How can a small protein grip a surface made largely of polar side chains and exposed backbone? This site on 60S ribosomal protein L19 from Purpureocillium offers a glutamine-rich strand edge, a helix bearing opposite charges, and scattered nonpolar patches. Water already satisfies the polar groups, so a binder has to replace the hydrogen bonds it displaces. All structures and binding outcomes described here come from computation, not measurement.

Target sequence: MKLTSLSAFAALVASALAADCTGNFLGSPTTDLYWEVRTRMCDQNAPFACPYQQDCQQGAQAKFDTFTFSVQLIRKNTDGVKGFKDCWDATEDIINQCIASGLTDGGTWKYEGQSFEYKAYYV

Starting design, a 64-residue minibinder: MKRAFVYGTLKNLDDGDEIPFSFFYDDPDGKIDEEKAKKIVKEFVKKNFPNYEFVPKGKPLIIQ

Computed backbone of the complex, before any changes:
């Protein structure tokens, strides 16, 4: 098993509970886009925030010198139960375990009928 | 550096269901404008949500 995150022992515990790393196993060129779409999805005070406990999608792209990179965050809530362990913690788990660690450029998190998914690609 | 912010819904072409959607694009060269932002979002939705149509709820916002 090749878990190379800087929090390997904590990541193993978190992986058993929360995030599943997906996408490109060469990692992501940035983490900033992931943190920002997280804020836009999870901050209920932001303009055009995702409605409380509803499905929602946030996208972002940034141009770099030689490429453009695209990130999207998808939230689905199939059960309607309160989700608030959920948005901030779930997306943070994906970013820390999968993205900032350099393991992948995407990931999923699922708990009690709610799911969060990061997908990314070079444009 | 400019940022374009685009917002609205994705409408499912089969059943008409709409889900909230927003998008931002960061351009360090500062050349992004409303027309480019509209094209970028349409391409993004076509690639990632091909069964959906983007329905804007306002003009793209250009932020420095």
């Amino acid at each position: 098993m090749k878990l190379t995150s800087l929090s390997a022992f904590a990541a193993l515990v978190a992986s058993a509970l929360a995030a599943d790393c997906t996408g490109n196993f060469l990692g992501s060129p940035t983490t900033d886009l992931y943190w920002e779409v997280r804020t836009r999805m999870c901050d209920q005070n932001a303009p055009f925030a995702c409605p409380y406990q509803q499905d929602c999608q946030q996208g972002a792209q940034a141009k770099f010198d030689t490429f453009t990179f695209s990130v999207q965050l998808i939230r689905k809530n199939t059960d309607g139960v309160k989700g608030f362990k959920d948005c901030w913690d779930a997306t943070e788990d994906i970013i820390n375990q999968c993205i900032a660690s350099g393991l992948t450029d995407g990931g999923t998190w699922k708990y009690e009928g709610q799911s969060f998914e990061y997908k990314a690609y070079y444009v | 550096m400019k940022r374009a912010f685009v917002y609205g819904t994705l409408k499912n072409l089969d059943d008409g269901d709409e889900i909230p959607f927003s998008f931002f694009y960061d351009d360090p060269d500062g050349k992004i404008d409303e027309e480019k932002a509209k094209k970028i979002v349409k391409e993004f939705v076509k690639k990632n949500f091909p069964n959906y149509e983007f329905v804007p709820k306002g003009k793209p916002l250009i932020i420095q």

The binder's third strand initially pairs with the target's backbone from Gln57 to Lys63, and its helix lies near target Gln72 and Tyr121. Every change is made in the binder. Each candidate is built from, and compared with, the working design, meaning the best so far.

Q: What happens when Phe21 goes to Gln and Ser22 to Leu, both in the pairing strand?

A: Predicted affinity falls. Phe21 originally rests against target Gln57, while Ser22 hydrogen-bonds to target Gln58 and pairs with the backbone. The candidate has no reliable placement, so its contacts cannot say which change matters.

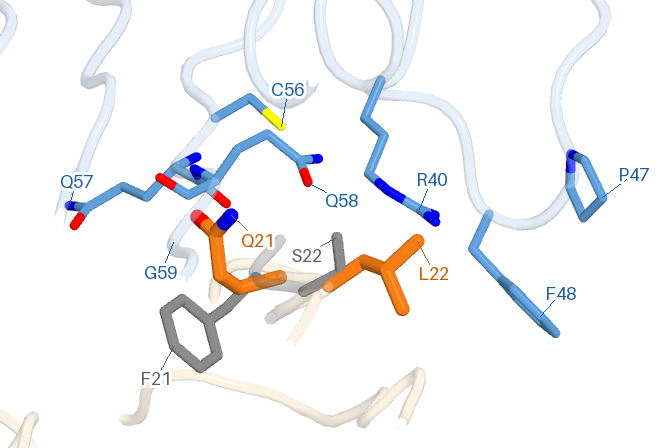
Phe21 to Gln and Ser22 to Leu, overlaid on the earlier pose near target Phe48, Gln57 and Gln58, with old side chains gray, new ones orange and target residues blue. Throughout, dashed lines are the polar contacts of just the one model drawn; the text follows the consensus of the predictions, so the two can differ.

Q: What about Phe24 to Tyr in that strand, with Phe44 to Tyr in the helix?

A: Predicted affinity is about level, and the working design stays. Tyr24 keeps most of the old ring's contacts and adds a hydrogen bond to target Glu36. Tyr44 only grazes the target, where Phe44 lay against Gly59 and Gln72. These effects may cancel.

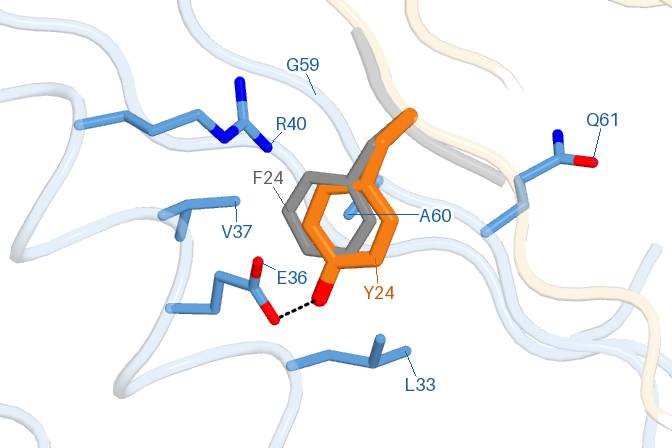
Phe24 to Tyr, beside target Leu33, Glu36, Val37, Arg40 and Ala60.

Q: How does Phe24 to Asn fare alone?

A: It brings a large predicted loss, with no dependable pose. Phe24 covers target Leu33, Glu36, Val37, Arg40 and Ala60. Asparagine probably suits this partly nonpolar patch poorly, and it is also a weak strand former.

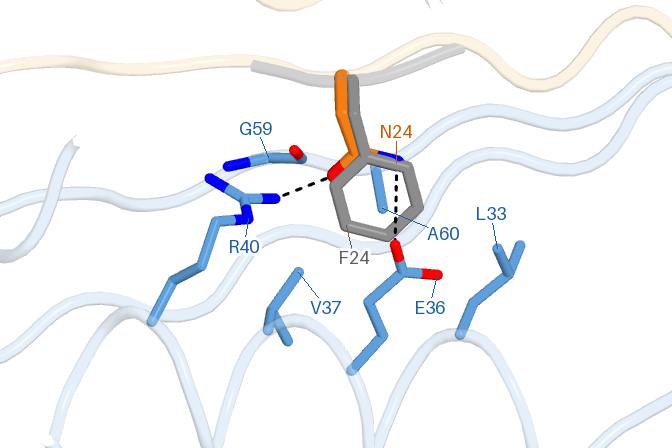
Phe24 to Asn, with target Leu33, Val37, Arg40 and Ala60.

Q: Suppose Ser22 goes to Asp, and Leu61, in the last strand, to Gln?

A: Predicted affinity is far lower, and the binder's position becomes uncertain. The pair puts a charge near target Gln58 and a polar amide where leucine touched target Phe48. Either could be costly to bury.

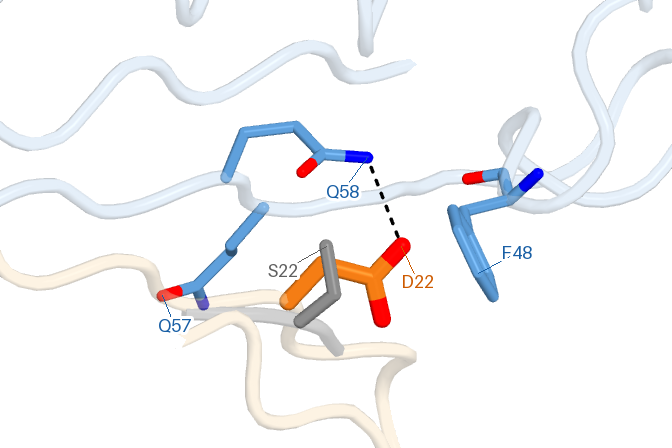
Ser22 to Asp, near target Phe48, Gln57 and Gln58.

Q: What follows from Phe23 to Leu in the pairing strand and Ile40 to Leu in the helix?

A: The pair is predicted to be harmful. Phe23 lies across target Gly59, Ala60 and Gln61, whereas Ile40 only brushes Gln61. Leucine may cover that flat stretch less well, but no trustworthy pose is available to check.

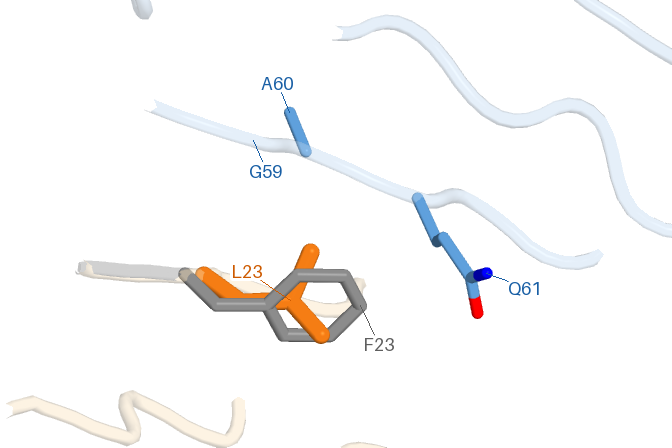
Phe23 to Leu, over target Gly59, Ala60 and Gln61.

Q: And Phe23 to Gln, with Phe49 to Trp in the loop after the helix?

A: Predicted affinity rises, and both changes enter the working design. Gln23 still covers target Gly59 and Gln61 and adds a hydrogen bond to Gln72. Where Phe49 touched target Gln57 and Gln72, Trp49 meets Gln72 and Tyr121, hydrogen-bonding to the latter.

Binder Phe44 gains contact with target Ser70, Tyr121 and Val123, while binder Lys47 loses Tyr121 and binder Asn48 loses Gln72. Neither change can be credited separately here.

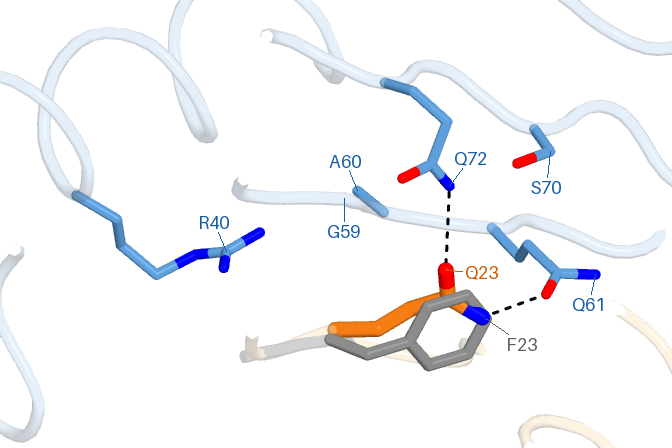
Phe23 to Gln, among target Gly59, Gln61 and Gln72.

Q: What comes of Asp26 to Leu, at the end of the pairing strand, plus Leu61 to Arg?

A: Predicted affinity falls sharply. Leu26 retains the backbone bond to target Gln61 but loses the one to Lys63, and binder Arg3 loses its salt bridge to target Glu36. Arg61 still touches target Phe48, though its charge may be unwelcome there.

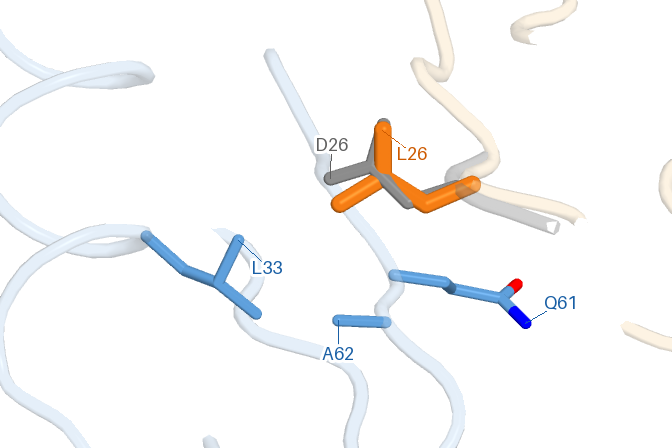
Asp26 to Leu, near target Leu33, Gln61 and Ala62.

Q: How about Asp26 to Ala, with Pro28 to Arg in the following loop?

A: The result is a large predicted loss. Ala26 gives up contact with target Ala62 and the backbone bond to Lys63. Arg28 scarcely reaches that lysine, which proline lay against, and binder Arg3 again loses its salt bridge. This end of the strand appears to loosen.

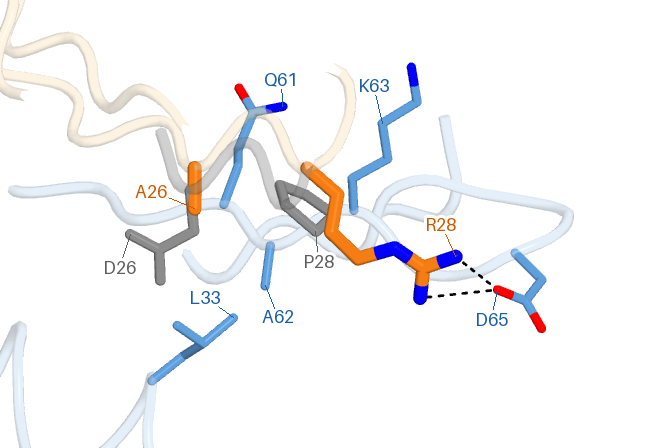
Asp26 to Ala and Pro28 to Arg, beside target Ala62, Lys63 and Asp65.

Q: What does Phe44 to Leu do by itself?

A: Predicted affinity is much lower. The ring sits against target Ser70, Gln72, Tyr121 and Val123, whereas leucine makes only glancing contacts, and binder Gln23 loses touch with target Gln61. Being nonpolar seems insufficient here without the ring's breadth and reach.

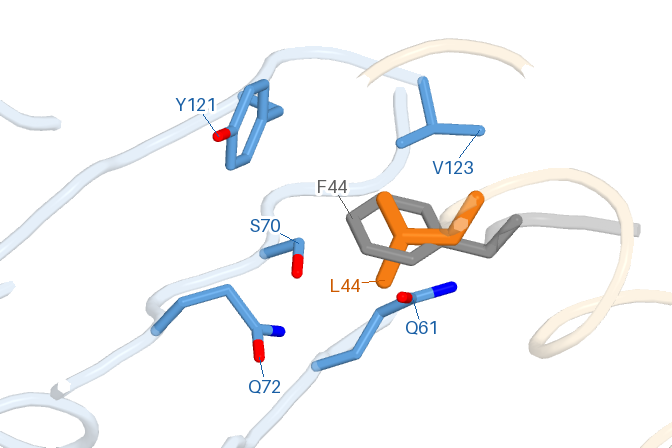
Phe44 to Leu, facing target Ser70, Gln72, Tyr121 and Val123.

Q: What if Ser22 goes to His and Phe44 to Glu?

A: This is predicted to be very harmful, and no credible pose emerges. Histidine replaces the serine that bonded to target Gln58, and a charge replaces the ring beside target Tyr121. Losing that ring could be explanation enough, so histidine's effect remains unknown.

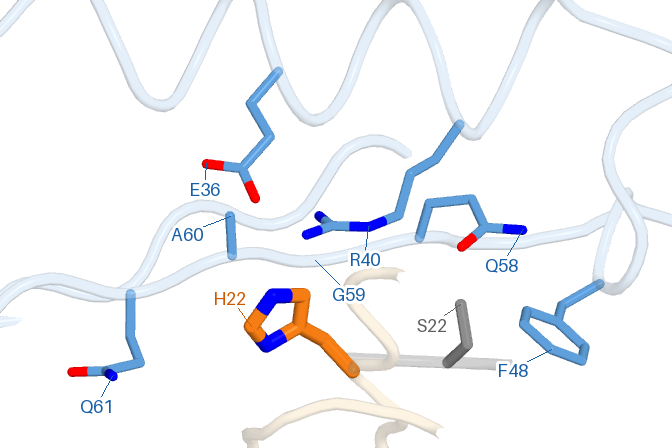
Ser22 to His, near target Arg40, Phe48 and Gln58.

Q: What is the effect of Ser22 to Asp alone?

A: Predicted affinity drops steeply, leaving no reliable pose. Serine's backbone pairs with target Gln57 and Gly59, and its hydroxyl reaches Gln58. Even with target Arg40 nearby, aspartate may pay too much to shed water, or may disturb the strand.

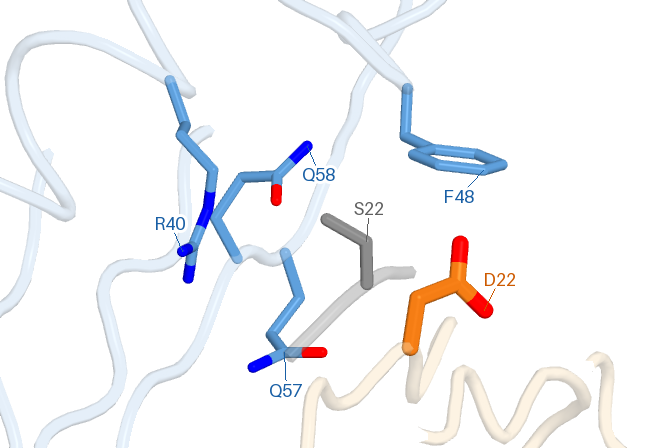
Ser22 to Asp, with target Arg40, Phe48, Gln57 and Gln58.

Q: How do Arg3 to Leu, in the first strand, and Tyr25 to Phe, in the pairing strand, perform?

A: They give a large predicted loss, and the binder adopts a different pose. Leu3 meets target Tyr121 instead of bridging to Glu36, and Phe25 has no lasting contact where tyrosine touched target Gln61. These contacts do not reveal which change causes the move.

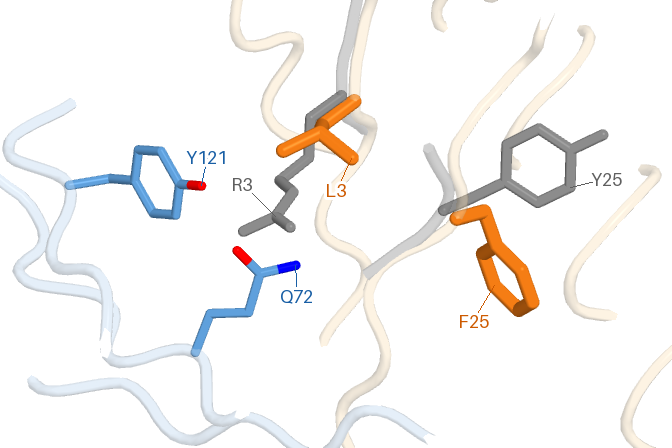
Arg3 to Leu and Tyr25 to Phe, with the old binder overlaid on the new pose near target Gln72 and Tyr121.

Q: Where does Phe24 to Val lead?

A: To a predicted gain, so Val24 joins the working design. Valine keeps the contacts with target Arg40 and Ala60 and the backbone bonds to Gly59 and Gln61. It gives up target Glu36, and binder Gln23 loses target Gln61. The contacts alone do not explain the gain, but valine's branched shape favors strands and may steady the pairing.

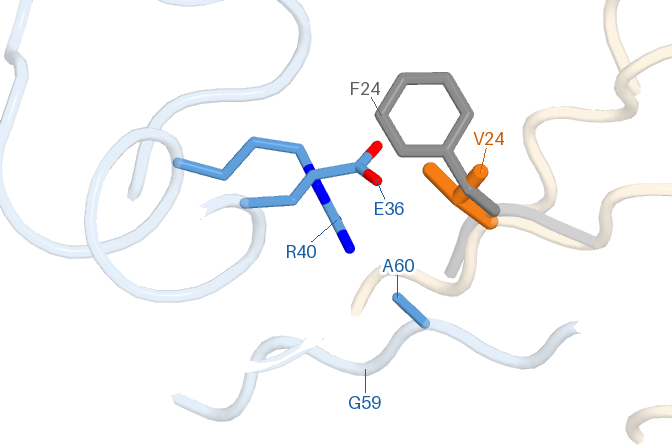
Phe24 to Val, beside target Glu36, Arg40, Gly59 and Ala60.

Q: And Ser22 to Leu, this time alone?

A: It is predicted to be harmless but no better, so serine stays. Leucine trades hydrogen bonds to target Arg40 and Gln58 for packing against Phe48 and Gln58, keeping the backbone pairing. Binder Asp29 loses its salt bridge to target Lys63. The hydroxyl thus looks replaceable, casting suspicion on Phe21 to Gln in the first candidate, although the background differs.

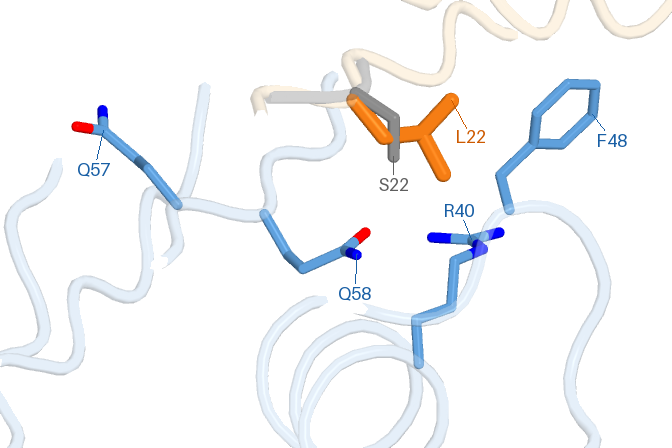
Ser22 to Leu, among target Arg40, Phe48, Gln57 and Gln58.

Q: What results from Tyr7 to Phe, in the first strand, with Asp26 to Glu?

A: Predicted affinity is lower. Either ring at position 7 touches target Phe48. Glu26 keeps a negative charge near target Glu36 and loses the backbone bond to Lys63, which may account for the decline, though neither change is isolated.

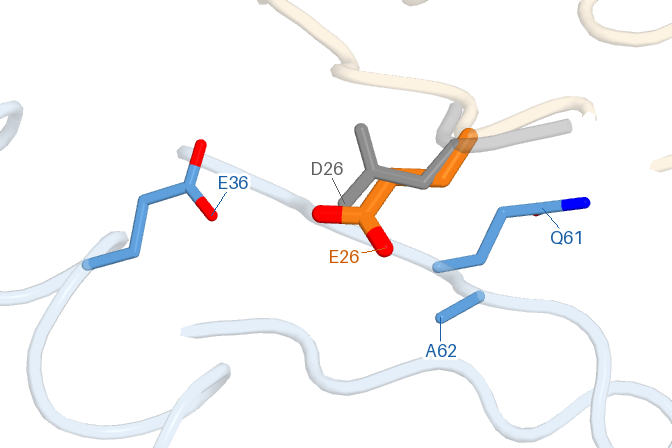
Asp26 to Glu, near target Glu36, Gln61 and Ala62.

Q: What about Phe5 to Leu, also in the first strand, with Phe44 to Ile?

A: Predicted affinity falls a long way, and the placement is unresolved. One ring had met target Phe48, the other Ser70, Tyr121 and Val123. The result fits a need for an aromatic residue at position 44, but says little about position 5.

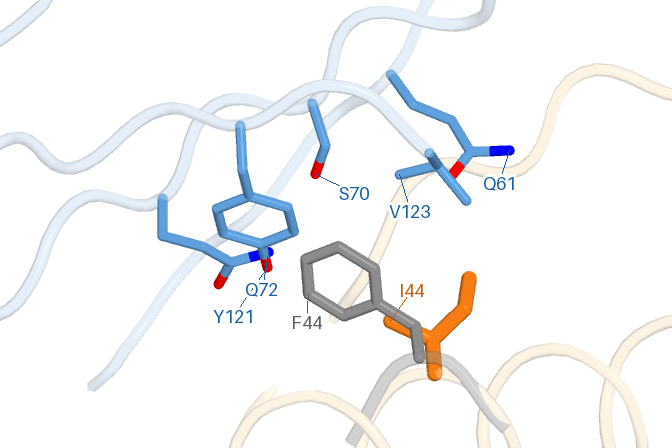
Phe44 to Ile, facing target Ser70, Tyr121 and Val123.

Q: What happens with Gln23 to Phe and Asp26 to Leu?

A: Predicted affinity is higher, and the working design takes both. Phe23 covers target Gly59 and Gln61, giving up glutamine's bond to Gln72. Leu26 removes a negative charge near target Glu36 and this time keeps the backbone bond to Lys63. Relieving that repulsion may help, but the changes act together.

Binder Arg3 loses its salt bridge here too, so that bridge appears dispensable. The earlier loss with Leu26 may instead reflect Arg61 or the different background.

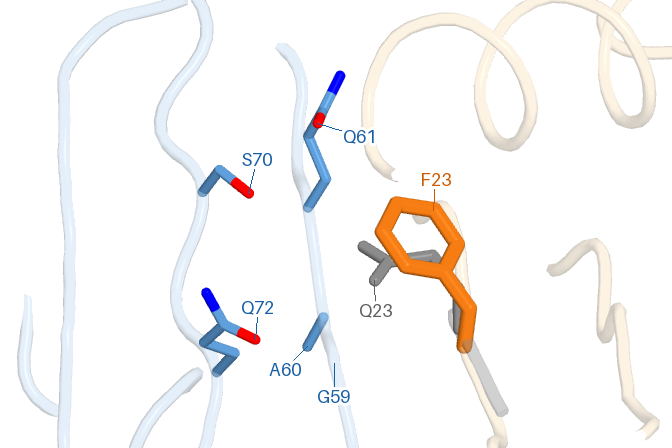
Gln23 to Phe, over target Gly59, Gln61 and Gln72.

Q: How does Val24 to Ser fare alongside Trp49 to Thr?

A: There is a predicted loss. Ser24 swaps packing against target Arg40 and Ala60 for hydrogen bonds to Glu36 and Arg40. Thr49 only skims the surface where tryptophan touched target Gln57 and Ile74 and bonded to Gln72. Binder Leu61 also leaves target Phe48. A restored salt bridge from binder Arg3 and added contacts with target Gln57 apparently cannot repay the lost packing.

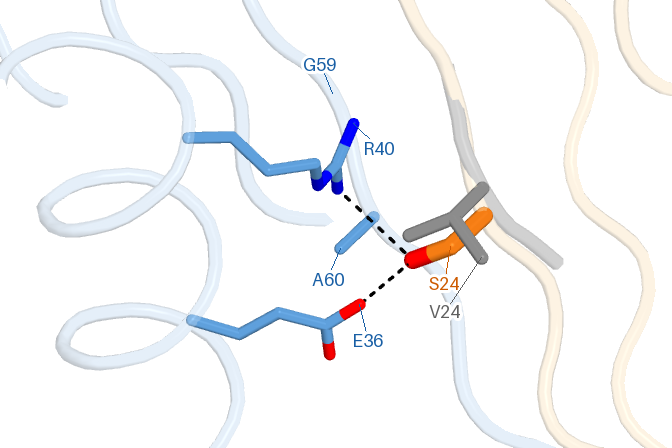
Val24 to Ser, beside target Glu36, Arg40 and Ala60.

Q: What does Phe21 to Pro do?

A: It is predicted to be severely harmful, with no convincing pose. Proline removes the ring lying against target Gln57. It also lacks a backbone NH and restricts the chain, which probably distorts the pairing strand.

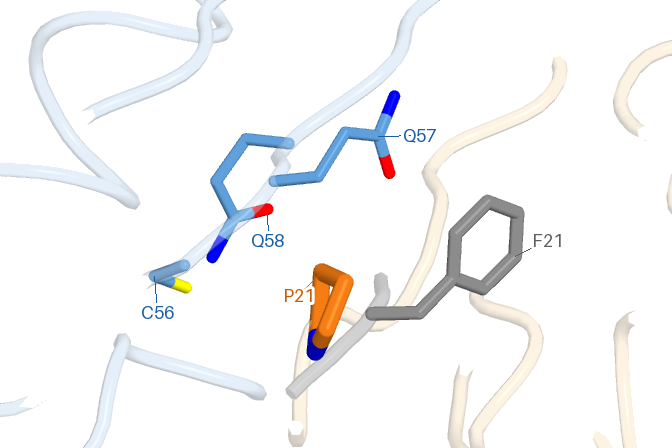
Phe21 to Pro, overlaid on the earlier pose beside target Cys56, Gln57 and Gln58.

The best design overall is the working design, which differs from the start by Phe24 to Val, Asp26 to Leu and Phe49 to Trp. Its predicted affinity is far higher than the start's, and its interface is modelled with confidence.

Final sequence: MKRAFVYGTLKNLDDGDEIPFSFVYLDPDGKIDEEKAKKIVKEFVKKNWPNYEFVPKGKPLIIQ

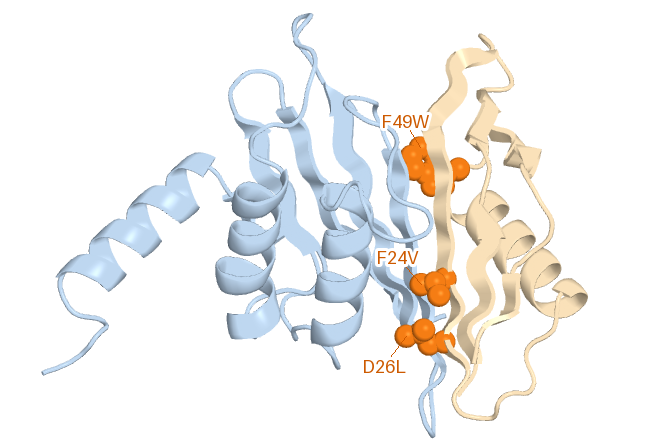
The whole final complex, with the target pale blue, the binder pale orange and side chains that differ from the start as orange spheres.

For this target, the predictions favor a binder strand whose positions 20 to 26 pair with the backbone at target Gln57, Gly59, Gln61 and Lys63. Along it they favor phenylalanine at 21 and 23, neutral serine or leucine at 22, and compact, nonpolar valine at 24. Leucine suits 26 when the pairing with target Lys63 survives.

Beside the strand, they favor an aromatic ring at binder position 44 against target Tyr121 and Gln72. The best design also places Trp49 against target Gln57 and Ile74, and Phe5, Tyr7 and Leu61 around target Phe48, though none of these is tested alone.

The clearest things to avoid, by these predictions, are proline at binder position 21, aspartate at 22, asparagine at 24 and a smaller aliphatic side chain at 44. Extra side-chain hydrogen bonds or salt bridges are not expected to make up for lost packing or backbone pairing.